# Reading side-chain swaps in a nanobody against PAI 1

How do you cover a surface where charged side chains sit right beside aromatic and aliphatic ones? Burying hydrophobic groups usually pays, while burying a charge without a partner usually costs. That is the problem posed by this site on protease synthase and sporulation negative regulatory protein PAI 1, and the binder here is a 121-residue nanobody. All structures and binding outcomes below are computed, not measured.

Target sequence: MSAPLSIGYDRHNRYRNFNRNRLPSLTRSWLQDQIMSFTIRPVNPEDCETILSLIRELAVYEKMLDEVVATPEMIRESLFGDRPDAECLLAEVDGDCVGFALYFFNYSTFLGRQGLYLEDLFVQPEFRKQGIGKALFKKVAEVAVERNCGRMEWSVLDWNEPSIEFYKSMGAEAMEEWTVYRLTGERLKSINKIDSV

Starting nanobody: QVQLVESGGGLVQAGGSLRLSCTASGYSLAIDAMAWYRQAPGKERELVAAIVGARLIDYADSVKGRFTISRDNTKNTVSLQMDSLKPEDTAVYYCNAEIDSILTDDEESFWGQGTQVTVSS

The two are predicted to dock like this:
Amino acid sequence: MSAPLSIGYDRHNRYRNFNRNRLPSLTRSWLQDQIMSFTIRPVNPEDCETILSLIRELAVYEKMLDEVVATPEMIRESLFGDRPDAECLLAEVDGDCVGFALYFFNYSTFLGRQGLYLEDLFVQPEFRKQGIGKALFKKVAEVAVERNCGRMEWSVLDWNEPSIEFYKSMGAEAMEEWTVYRLTGERLKSINKIDSV
Amino acid sequence: QVQLVESGGGLVQAGGSLRLSCTASGYSLAIDAMAWYRQAPGKERELVAAIVGARLIDYADSVKGRFTISRDNTKNTVSLQMDSLKPEDTAVYYCNAEIDSILTDDEESFWGQGTQVTVSS
């Protein structure tokens, strides 16, 4: 009486879990009948409101929308001012921006060269599983190579095993002996007022 | 540990209405996709309605125009408004949640315990 459900077709994700009772990915089931092309481009000054909109979508995804204080004017100065703080790539589908990657450059003293730090990588849930996130990541790596960077670095949440597996498959290594320390807010602003021991 | 809790099922006369609700807990981020499935006795579980992100909505042909799926953008809650109910809509309705990878084709899928909907003629 039951008919099998076999809409999924991504062989890298499906070969271990395929059976007649397995239901396909909701995202893949809806998008598989459409040929979706996308492009990746650098941002320009006309994109400031679009960038902010995607930042707000990322913040909703992370349940931190109330913490977004950025304005289009802040984004314009930080990305397009005399001394930009970061660079950004947009992914587009049919003229709509559906994801972004934001990165900046740091320095490696032992290499005597800059590095690239990937700060944000986001794709709207509606456009996942189309290769857009992978393409954004690879394009950022291409920027690092073109800029003669000695390394490319980022952070990943410890529980995000699919992303960790992807990074390892690309040859990235976890820097397990290093811990990030962060000093913020009033403690940072008042550091010169704290008595030393 | 994502956990899904359905509510709103019950007994209703043909032509009536019910509203199902499902809330996911145990996940600090927004769930990427949520859906309702149903399974009638002796039949395979089938998709009824789904919403991916904020904007991508789909319905089974048999419920188009009668059922409306919606979700809360700031919560992991999905609802199904079921109008003009028919005896053929009688089934256990299951909430489903999917968390997709940004970088790969991997996903995790989570299911509720189900809620019975019975439509009498």
């Amino acid at each position: 009486m039951s008919a099998p459900l076999s809409i999924g077709y991504d062989r890298h994700n499906r070969y271990r879990n395929f059976n007649r009772n397995r239901l396909p990915s909701l995202t893949r089931s809806w998008l598989q009948d459409q040929i979706m092309s996308f492009t990746i481009r650098p941002v320009n000054p006309e994109d400031c409101e679009t960038i902010l909109s995607l930042i707000r979508e990322l913040a909703v995804y992370e349940k931190m929308l109330d913490e977004v204080v950025a304005t289009p004017e802040m984004i314009r100065e930080s990305l397009f001012g005399d001394r930009p703080d970061a660079e950004c790539l947009l992914a587009e589908v049919d003229g709509d921006c559906v994801g972004f990657a934001l990165y900046f450059f740091n320095y490696s003293t032992f290499l005597g060269r800059q590095g690239l730090y990937l700060e944000d990588l986001f794709v709207q849930p509606e456009f996942r599983k189309q290769g857009i996130g992978k393409a954004l990541f690879k394009k950022v790596a291409e920027v690092a190579v073109e800029r003669n960077c000695g390394r490319m670095e980022w952070s990943v949440l410890d529980w995000n095993e699919p992303s960790i597996e992807f990074y390892k498959s690309m040859g990235a290594e976890a820097m397990e002996e290093w811990t990030v320390y962060r000093l913020t807010g009033e403690r940072l602003k008042s550091i010169n007022k704290i008595d030393s021991v | 540990q994502v956990q899904l809790v359905e509510s709103g099922g019950g007994l209703v006369q043909a032509g009536g209405s019910l509203r199902l609700s499902c809330t996911a807990s145990g996940y600090s981020l927004a769930i990427d996709a949520m859906a309702w499935y149903r399974q009638a006795p002796g039949k395979e579980r089938e998709l009824v309605a789904a919403i991916v992100g904020a904007r991508l909505i789909d319905y089974a042909d048999s419920v188009k125009g009668r059922f409306t799926i919606s979700r809360d953008n700031t919560k992991n809650t999905v609802s199904l408004q079921m109008d003009s109910l028919k005896p053929e809509d009688t089934a256990v309705y299951y909430c489903n949640a999917e968390i997709d990878s940004i970088l790969t084709d991997d996903e995790e899928s989570f299911w509720g315990q189900g809620t019975q909907v019975t439509v009498s003629s």

Numbering runs sequentially along each chain, with no antibody scheme. Swaps are always in the nanobody, and each round is compared with the working design, meaning the best so far.

## Round 1: Ala30→Asp + Leu103→Thr

The predicted affinity of this variant comes out far behind the starting design. Ala30 in CDR1 makes a backbone hydrogen bond with target Tyr61, while Leu103 in CDR3 nestles against target Leu121, Ser163, Phe166 and Tyr167. The variant has no reliable pose. A charge against a ring or a smaller, polar residue in a greasy pocket could each be responsible.

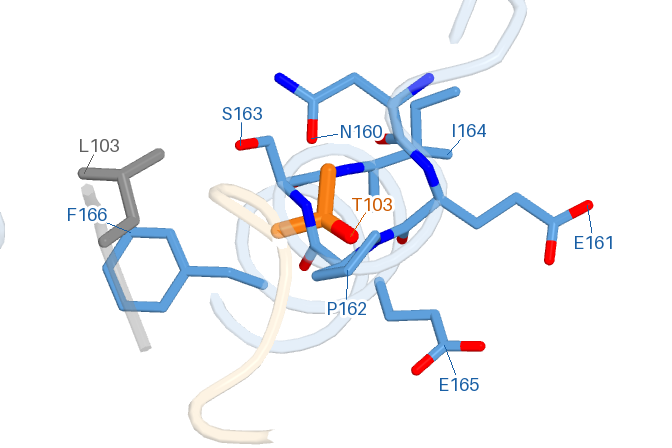
Leu103→Thr overlaid on the earlier pose near target Pro162, Ser163 and Phe166, with the old side chain gray, the new one orange and target residues blue. The close-ups each come from a single predicted structure, whose polar contacts are dashed; some don't hold up in repeat predictions, and the text doesn't count them.

## Round 2: Ile31→Pro + Asp58→Lys

In silico, this pair looks like an upgrade, and it becomes the working design. Pro31 brushes target Tyr61, where isoleucine had no steady contact. Lys58 in CDR2 lies against target Trp30, as aspartate did, and nanobody Val52 gains contact with target Pro125. Lysine may suit an indole ring better, and proline may stiffen CDR1, but their contributions can't be separated.

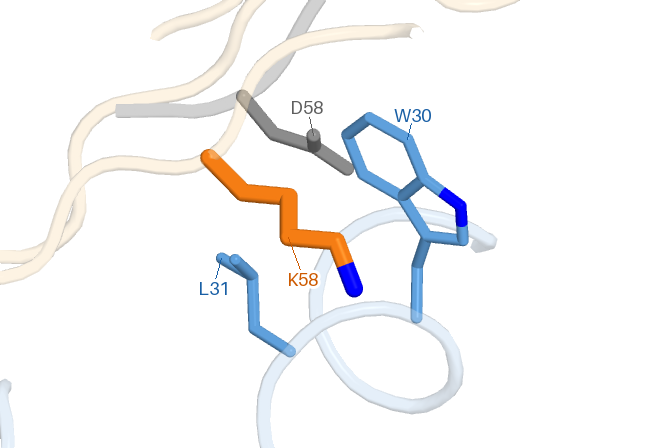
Asp58→Lys beside target Trp30 and Leu31.

## Round 3: Ile57→Arg + Glu98→Pro + Thr104→Gly

With these swaps, predicted affinity falls sharply. Ile57 has no steady contact, but Glu98 hydrogen-bonds to target Ser25 and Thr104 rests on target Phe166. The variant cannot be placed with confidence. Proline and glycine remove those side chains and plausibly disturb the shape of CDR3 too.

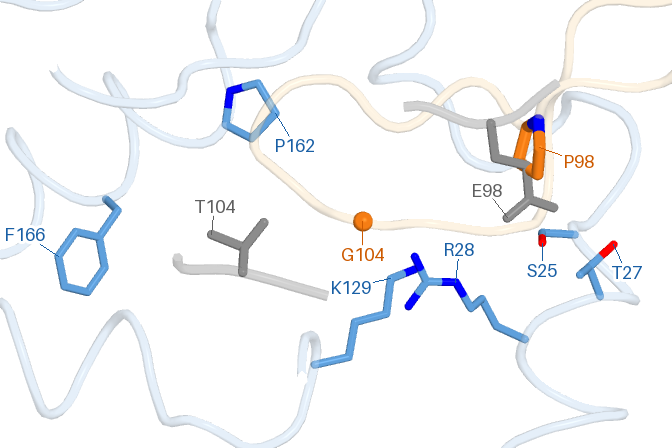
Glu98→Pro and Thr104→Gly overlaid on the earlier pose near target Ser25, Thr27 and Phe166.

## Round 4: Glu98→Tyr + Phe110→Met

This variant probably binds much worse, going by the prediction. Tyr98 gives up glutamate's hydrogen bond to target Ser25 and only grazes target Leu26, while position 110 has no steady contact either way. Nanobody Leu56 and Asp106 gain contacts, evidently without compensating. Rounds 3 and 4 together suggest that this polar spot favors glutamate, though neither isolates it.

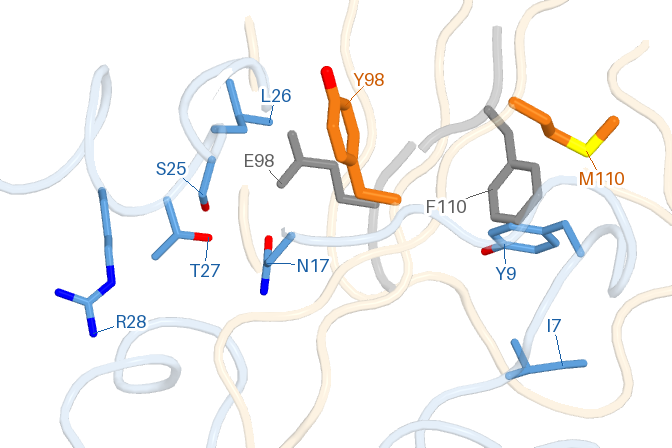
Glu98→Tyr and Phe110→Met with target Ser25, Leu26 and Thr27.

## Round 5: Leu56→His + Glu107→Tyr

The model shows greatly reduced binding. Tyr107 reaches target Asn19 and hydrogen-bonds to the backbone of target Leu23, but gives up glutamate's salt bridge to target Lys129. His56 still touches target Glu126, yet nanobody Ala54 and Arg55 lose their backbone hydrogen bonds to it, and Arg55 its salt bridge. The new contacts seem a poor trade for those polar anchors.

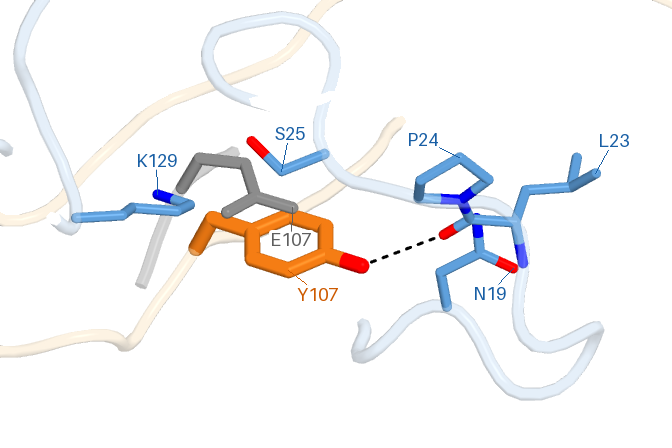
Glu107→Tyr among target Asn19, Leu23, Ser25 and Lys129.

## Round 6: Tyr59→Trp + Asp100→Gly

Set against the working design, computed affinity comes out behind. Position 59 has no steady contact before or after. Gly100 loses aspartate's contact with target Lys129, the pose shifts, and nanobody Asp32 leaves target Pro125. Removing the side chain at 100 may loosen CDR3.

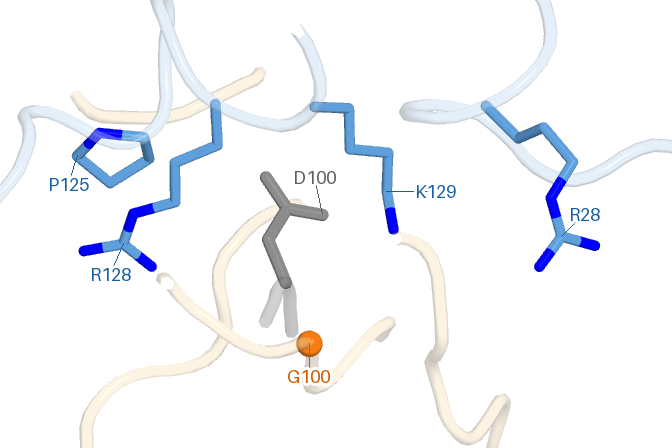
Asp100→Gly near target Arg128 and Lys129.

## Round 7: Pro31→Ala + Asp100→Leu

Checked in silico, this looks like a wash, so neither swap is kept. Ala31 skims target Tyr61 just as proline does. Leu100 trades target Lys129 for Thr27 and Arg128, making a backbone hydrogen bond to the arginine. As the pose shifts, framework Tyr37 and Trp111 pick up target Pro24. Position 100 apparently does not require an acid.

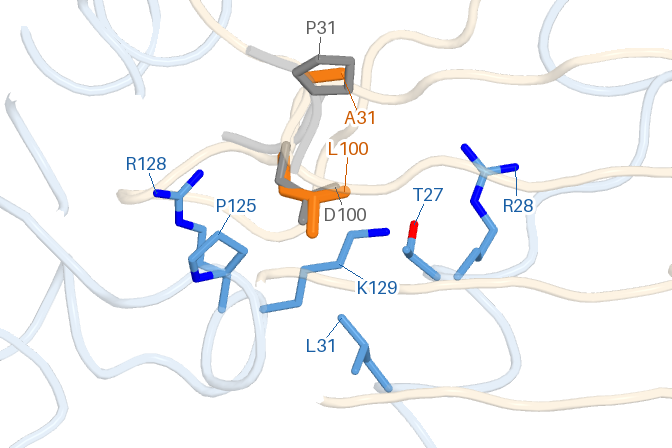
Asp100→Leu and Pro31→Ala with target Thr27, Arg128 and Lys129.

## Round 8: Asp32→Glu + Ile102→Gly

With this pair introduced, modelled affinity drops steeply. Asp32 touches target Pro125 and forms a salt bridge with target Arg128, while Ile102 fits against target Leu121, Val123 and Arg128. No dependable pose emerges. Glycine strips away that hydrophobic contact, and glutamate's extra carbon may misplace the charge.

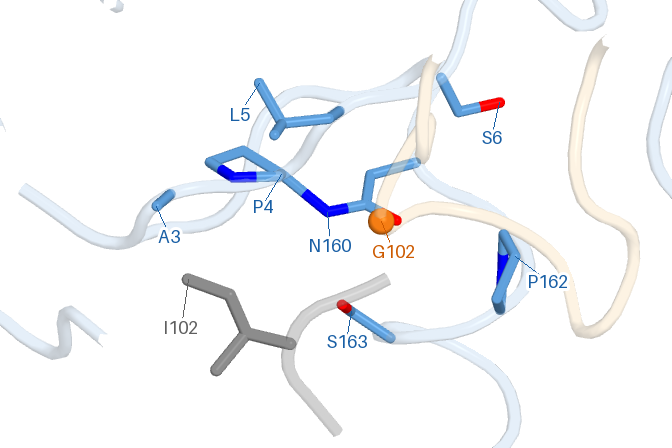
Ile102→Gly overlaid on the earlier pose, with target Asn160, Pro162 and Ser163.

## Round 9: Asp32→Glu + Leu56→Pro + Ile102→Tyr

This variant is expected to bind far worse, and again its placement is uncertain. Tyrosine may be too large for the space Ile102 fills, and proline may distort CDR2 where Leu56 meets target Glu126. Because Asp32→Glu appears in round 8 as well, it could explain both results.

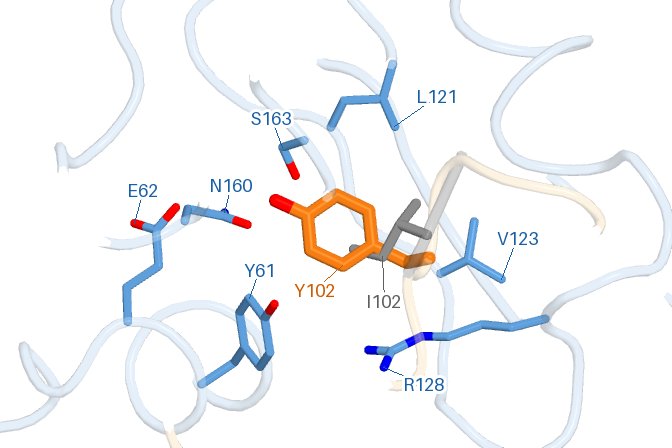
Ile102→Tyr near target Leu121, Val123 and Arg128.

## Round 10: Val52→Thr + Glu108→Leu

The prediction shows much weaker binding, with no trustworthy pose. Val52 lies on target Pro125, and threonine keeps its shape but puts a hydroxyl at a nonpolar contact. Glu108 has no steady partner at this stage. The contacts don't readily explain so large a loss.

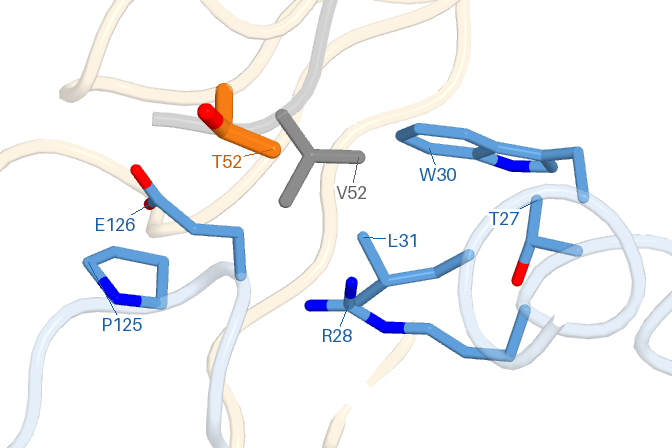
Val52→Thr near target Pro125 and Glu126.

## Round 11: Ser28→Asn + Leu29→Gly + Ala30→Val

Predicted affinity comes out ahead, and all three CDR1 swaps join the working design. Val30 keeps the backbone hydrogen bond and packing with target Tyr61 and now reaches target Lys63. Asn28 stays peripheral, and Gly29 gives up leucine's contact with target Glu62. Nanobody Asp100 gains a salt bridge to target Arg128, while Tyr27 and Asp105 lose backbone hydrogen bonds. Glycine may let the larger valine settle in, but the credit belongs to the set.

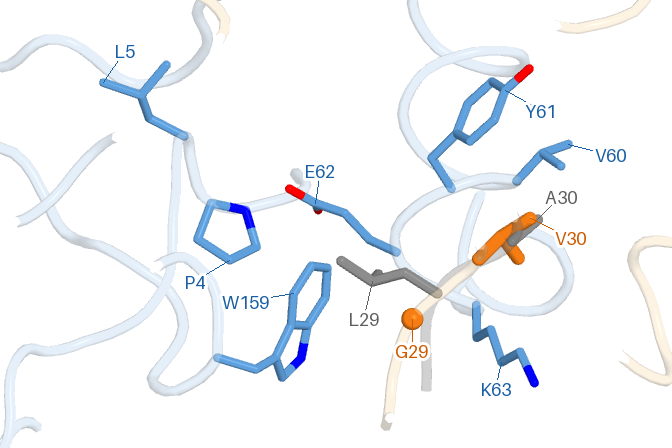
Ala30→Val and Leu29→Gly beside target Tyr61, Glu62 and Lys63.

## Round 12: Gly53→Ala + Leu56→Met + Ser101→Gly

In silico, this looks like a major downgrade, with no convincing pose. Gly53 sits lightly against target Tyr61, Pro125 and Glu126, and Leu56 contacts target Trp30, Leu31 and Glu126. Ser101 is marginal to the interface. Even a methyl at 53 might crowd the CDR2 turn, though either companion swap could contribute.

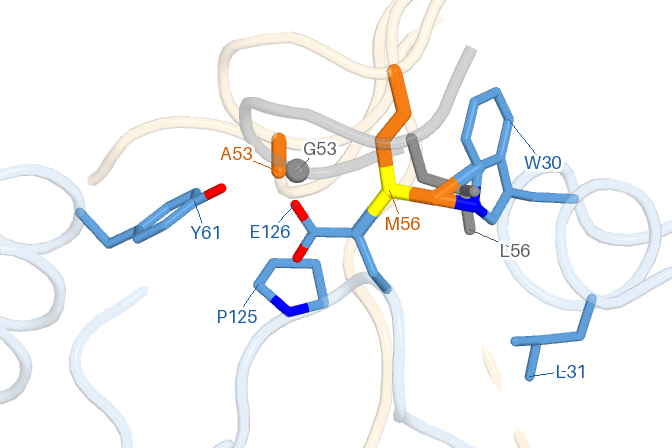
Leu56→Met and Gly53→Ala near target Trp30, Pro125 and Glu126.

## Round 13: Ala50→Phe + Ala54→Leu + Leu103→Tyr

With these three in place, predicted affinity holds steady, and none is carried forward. Phe50 reaches target Leu26, and Leu54 adds target Glu57 and Tyr61. Tyr103 fills leucine's pocket and hydrogen-bonds to target Tyr167. However, the pose shifts, nanobody Lys58 leaves target Trp30, and Asp100 loses its salt bridge, so gains and losses may cancel.

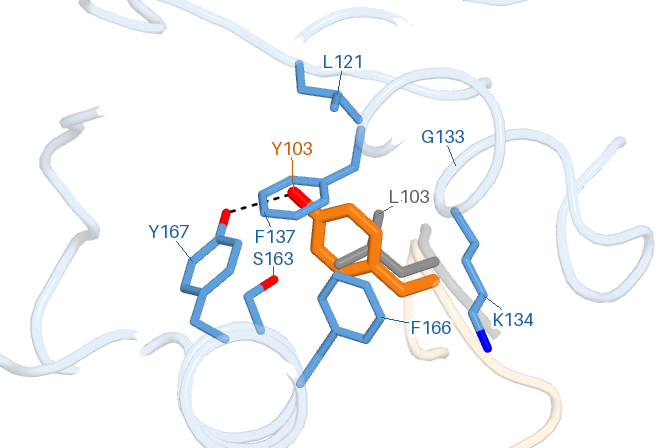
Leu103→Tyr among target Leu121, Phe137, Phe166 and Tyr167.

## Round 14: Gly53→Asp + Asp105→Glu

This variant probably binds much worse, according to the model, which cannot settle on a pose. Asp105 only brushes target Lys129, and its swap preserves charge. Position 53 is the likelier suspect, since aspartate adds bulk and an acid beside target Glu126.

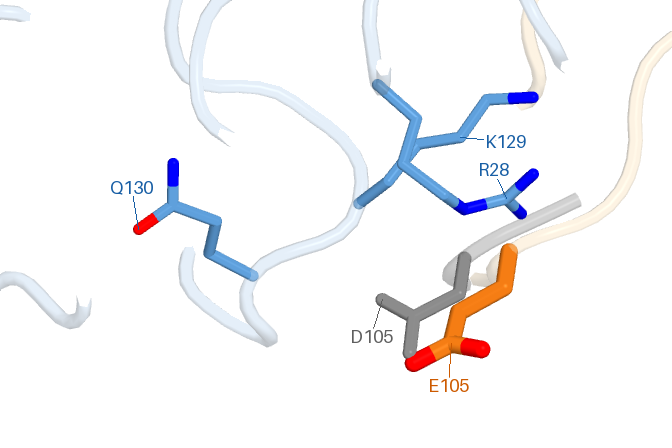
Asp105→Glu near target Arg28, Lys129 and Gln130.

## Round 15: Leu103→Tyr + Glu108→Asp

Computed binding is essentially unchanged, so the working design stands. Tyr103 again hydrogen-bonds to target Tyr167, and Asp108 finds target Asn13. Meanwhile nanobody Ile102 loses target Leu121, and Asp100 its salt bridge. The pocket seems to accept a ring, perhaps at its neighbors' expense.

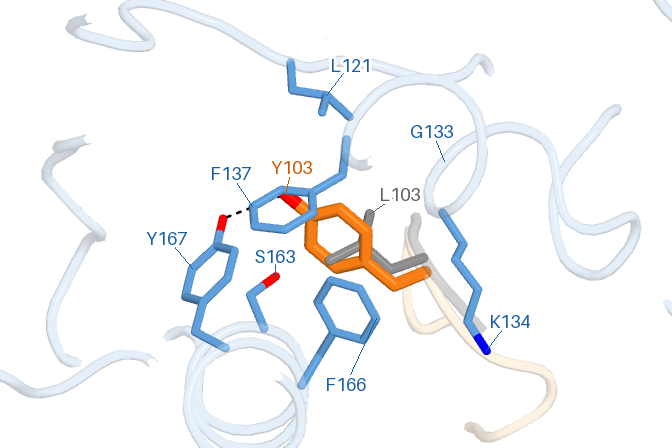
Leu103→Tyr with target Gly133, Phe137, Ser163 and Tyr167.

## Round 16: Gly29→Trp + Gly53→His + Ser109→Tyr

Predicted affinity comes out far behind, and the pose is unresolved. Both glycines lie close to target Tyr61, while Ser109 has no steady contact. Rings may not fit where the glycines sit. Like rounds 12 and 14, this hints that position 53 has no room for a side chain.

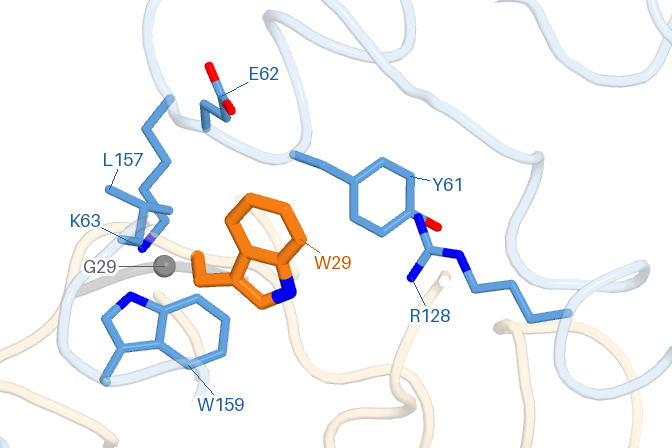
Gly29→Trp near target Tyr61, Lys63 and Trp159.

## Round 17: Ala50→Phe + Asp100→Leu

Checked in silico, this pair looks like an upgrade and enters the working design. Phe50 lies against target Leu26 and Trp30, where alanine hardly reached the tryptophan. Leu100 replaces the salt bridge to target Arg128 with a backbone hydrogen bond and packs against it and target Thr27. Added nonpolar burial plausibly explains the gain. Each swap appeared earlier in a neutral combination, so context seems to matter.

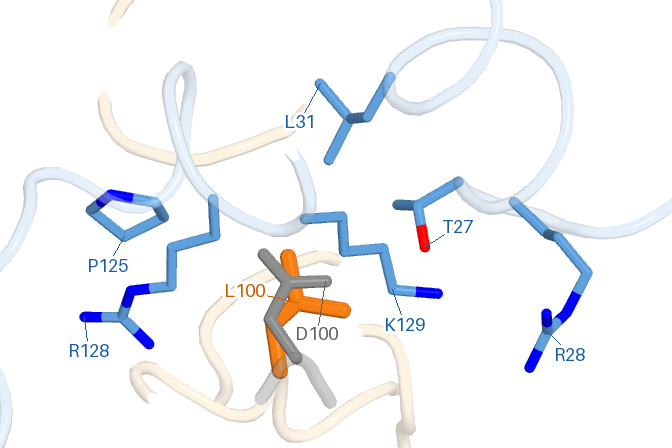
Asp100→Leu beside target Thr27, Arg128 and Lys129.

## Round 18: Leu56→Ile + Asp106→Asn

With these swaps, modelled affinity stays level, and neither is kept. Ile56 retains target Glu126 and adds target Trp30. Asn106 loses aspartate's salt bridge to target Arg14, while framework Asn76 gains a hydrogen bond to target Lys63. That salt bridge appears dispensable, or else its loss is offset.

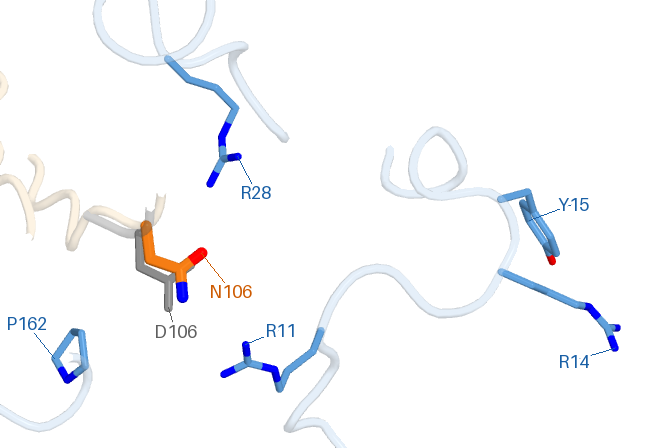
Asp106→Asn near target Arg11, Arg14 and Arg28.

## What this target wants

The best design overall comes from round 17 and is predicted to bind far better than the start, with a confident interface. It carries Ser28→Asn + Leu29→Gly + Ala30→Val + Ile31→Pro + Ala50→Phe + Asp58→Lys + Asp100→Leu.

Final nanobody: QVQLVESGGGLVQAGGSLRLSCTASGYNGVPDAMAWYRQAPGKERELVAFIVGARLIKYADSVKGRFTISRDNTKNTVSLQMDSLKPEDTAVYYCNAEILSILTDDEESFWGQGTQVTVSS

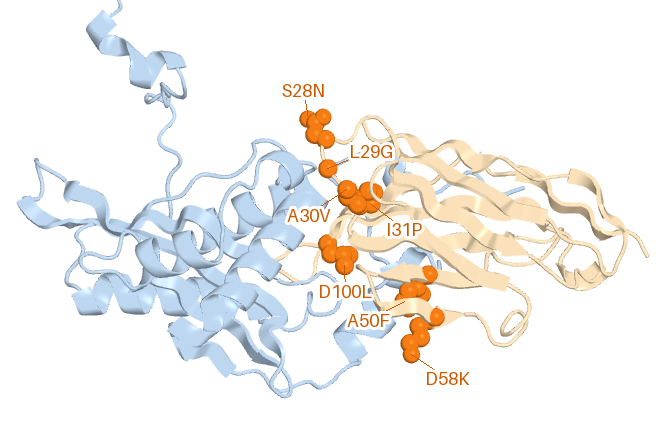
The final complex, with the target pale blue, the nanobody pale orange and the side chains that differ from the start as orange spheres.

The predictions favor a hydrophobic CDR3 center. Leu100 lies along target Thr27 and Arg128, Ile102 meets target Leu121 and Val123, and Leu103 fills the pocket lined by target Phe137, Phe166 and Tyr167, where tyrosine also seems tolerated. In the other loops, they favor Phe50 and Lys58 against target Trp30, Val52 on target Pro125, and Val30 at target Tyr61.

Around that packing, the favored designs keep their polar partners. Nanobody Asp32 pairs with target Arg128, Arg55 with target Glu126, and Glu107 with target Arg28 and Lys129, while Glu98 now hydrogen-bonds to target Thr27.

Since every swap was tested in company, the warnings are inferences. The predictions argue against adding a side chain at 53, replacing Glu98 or Glu107, lengthening Asp32, shrinking the side chains at 100, 102 or 103, and putting a ring at 102. They favor adding nonpolar contact where there is room while keeping those polar anchors in place.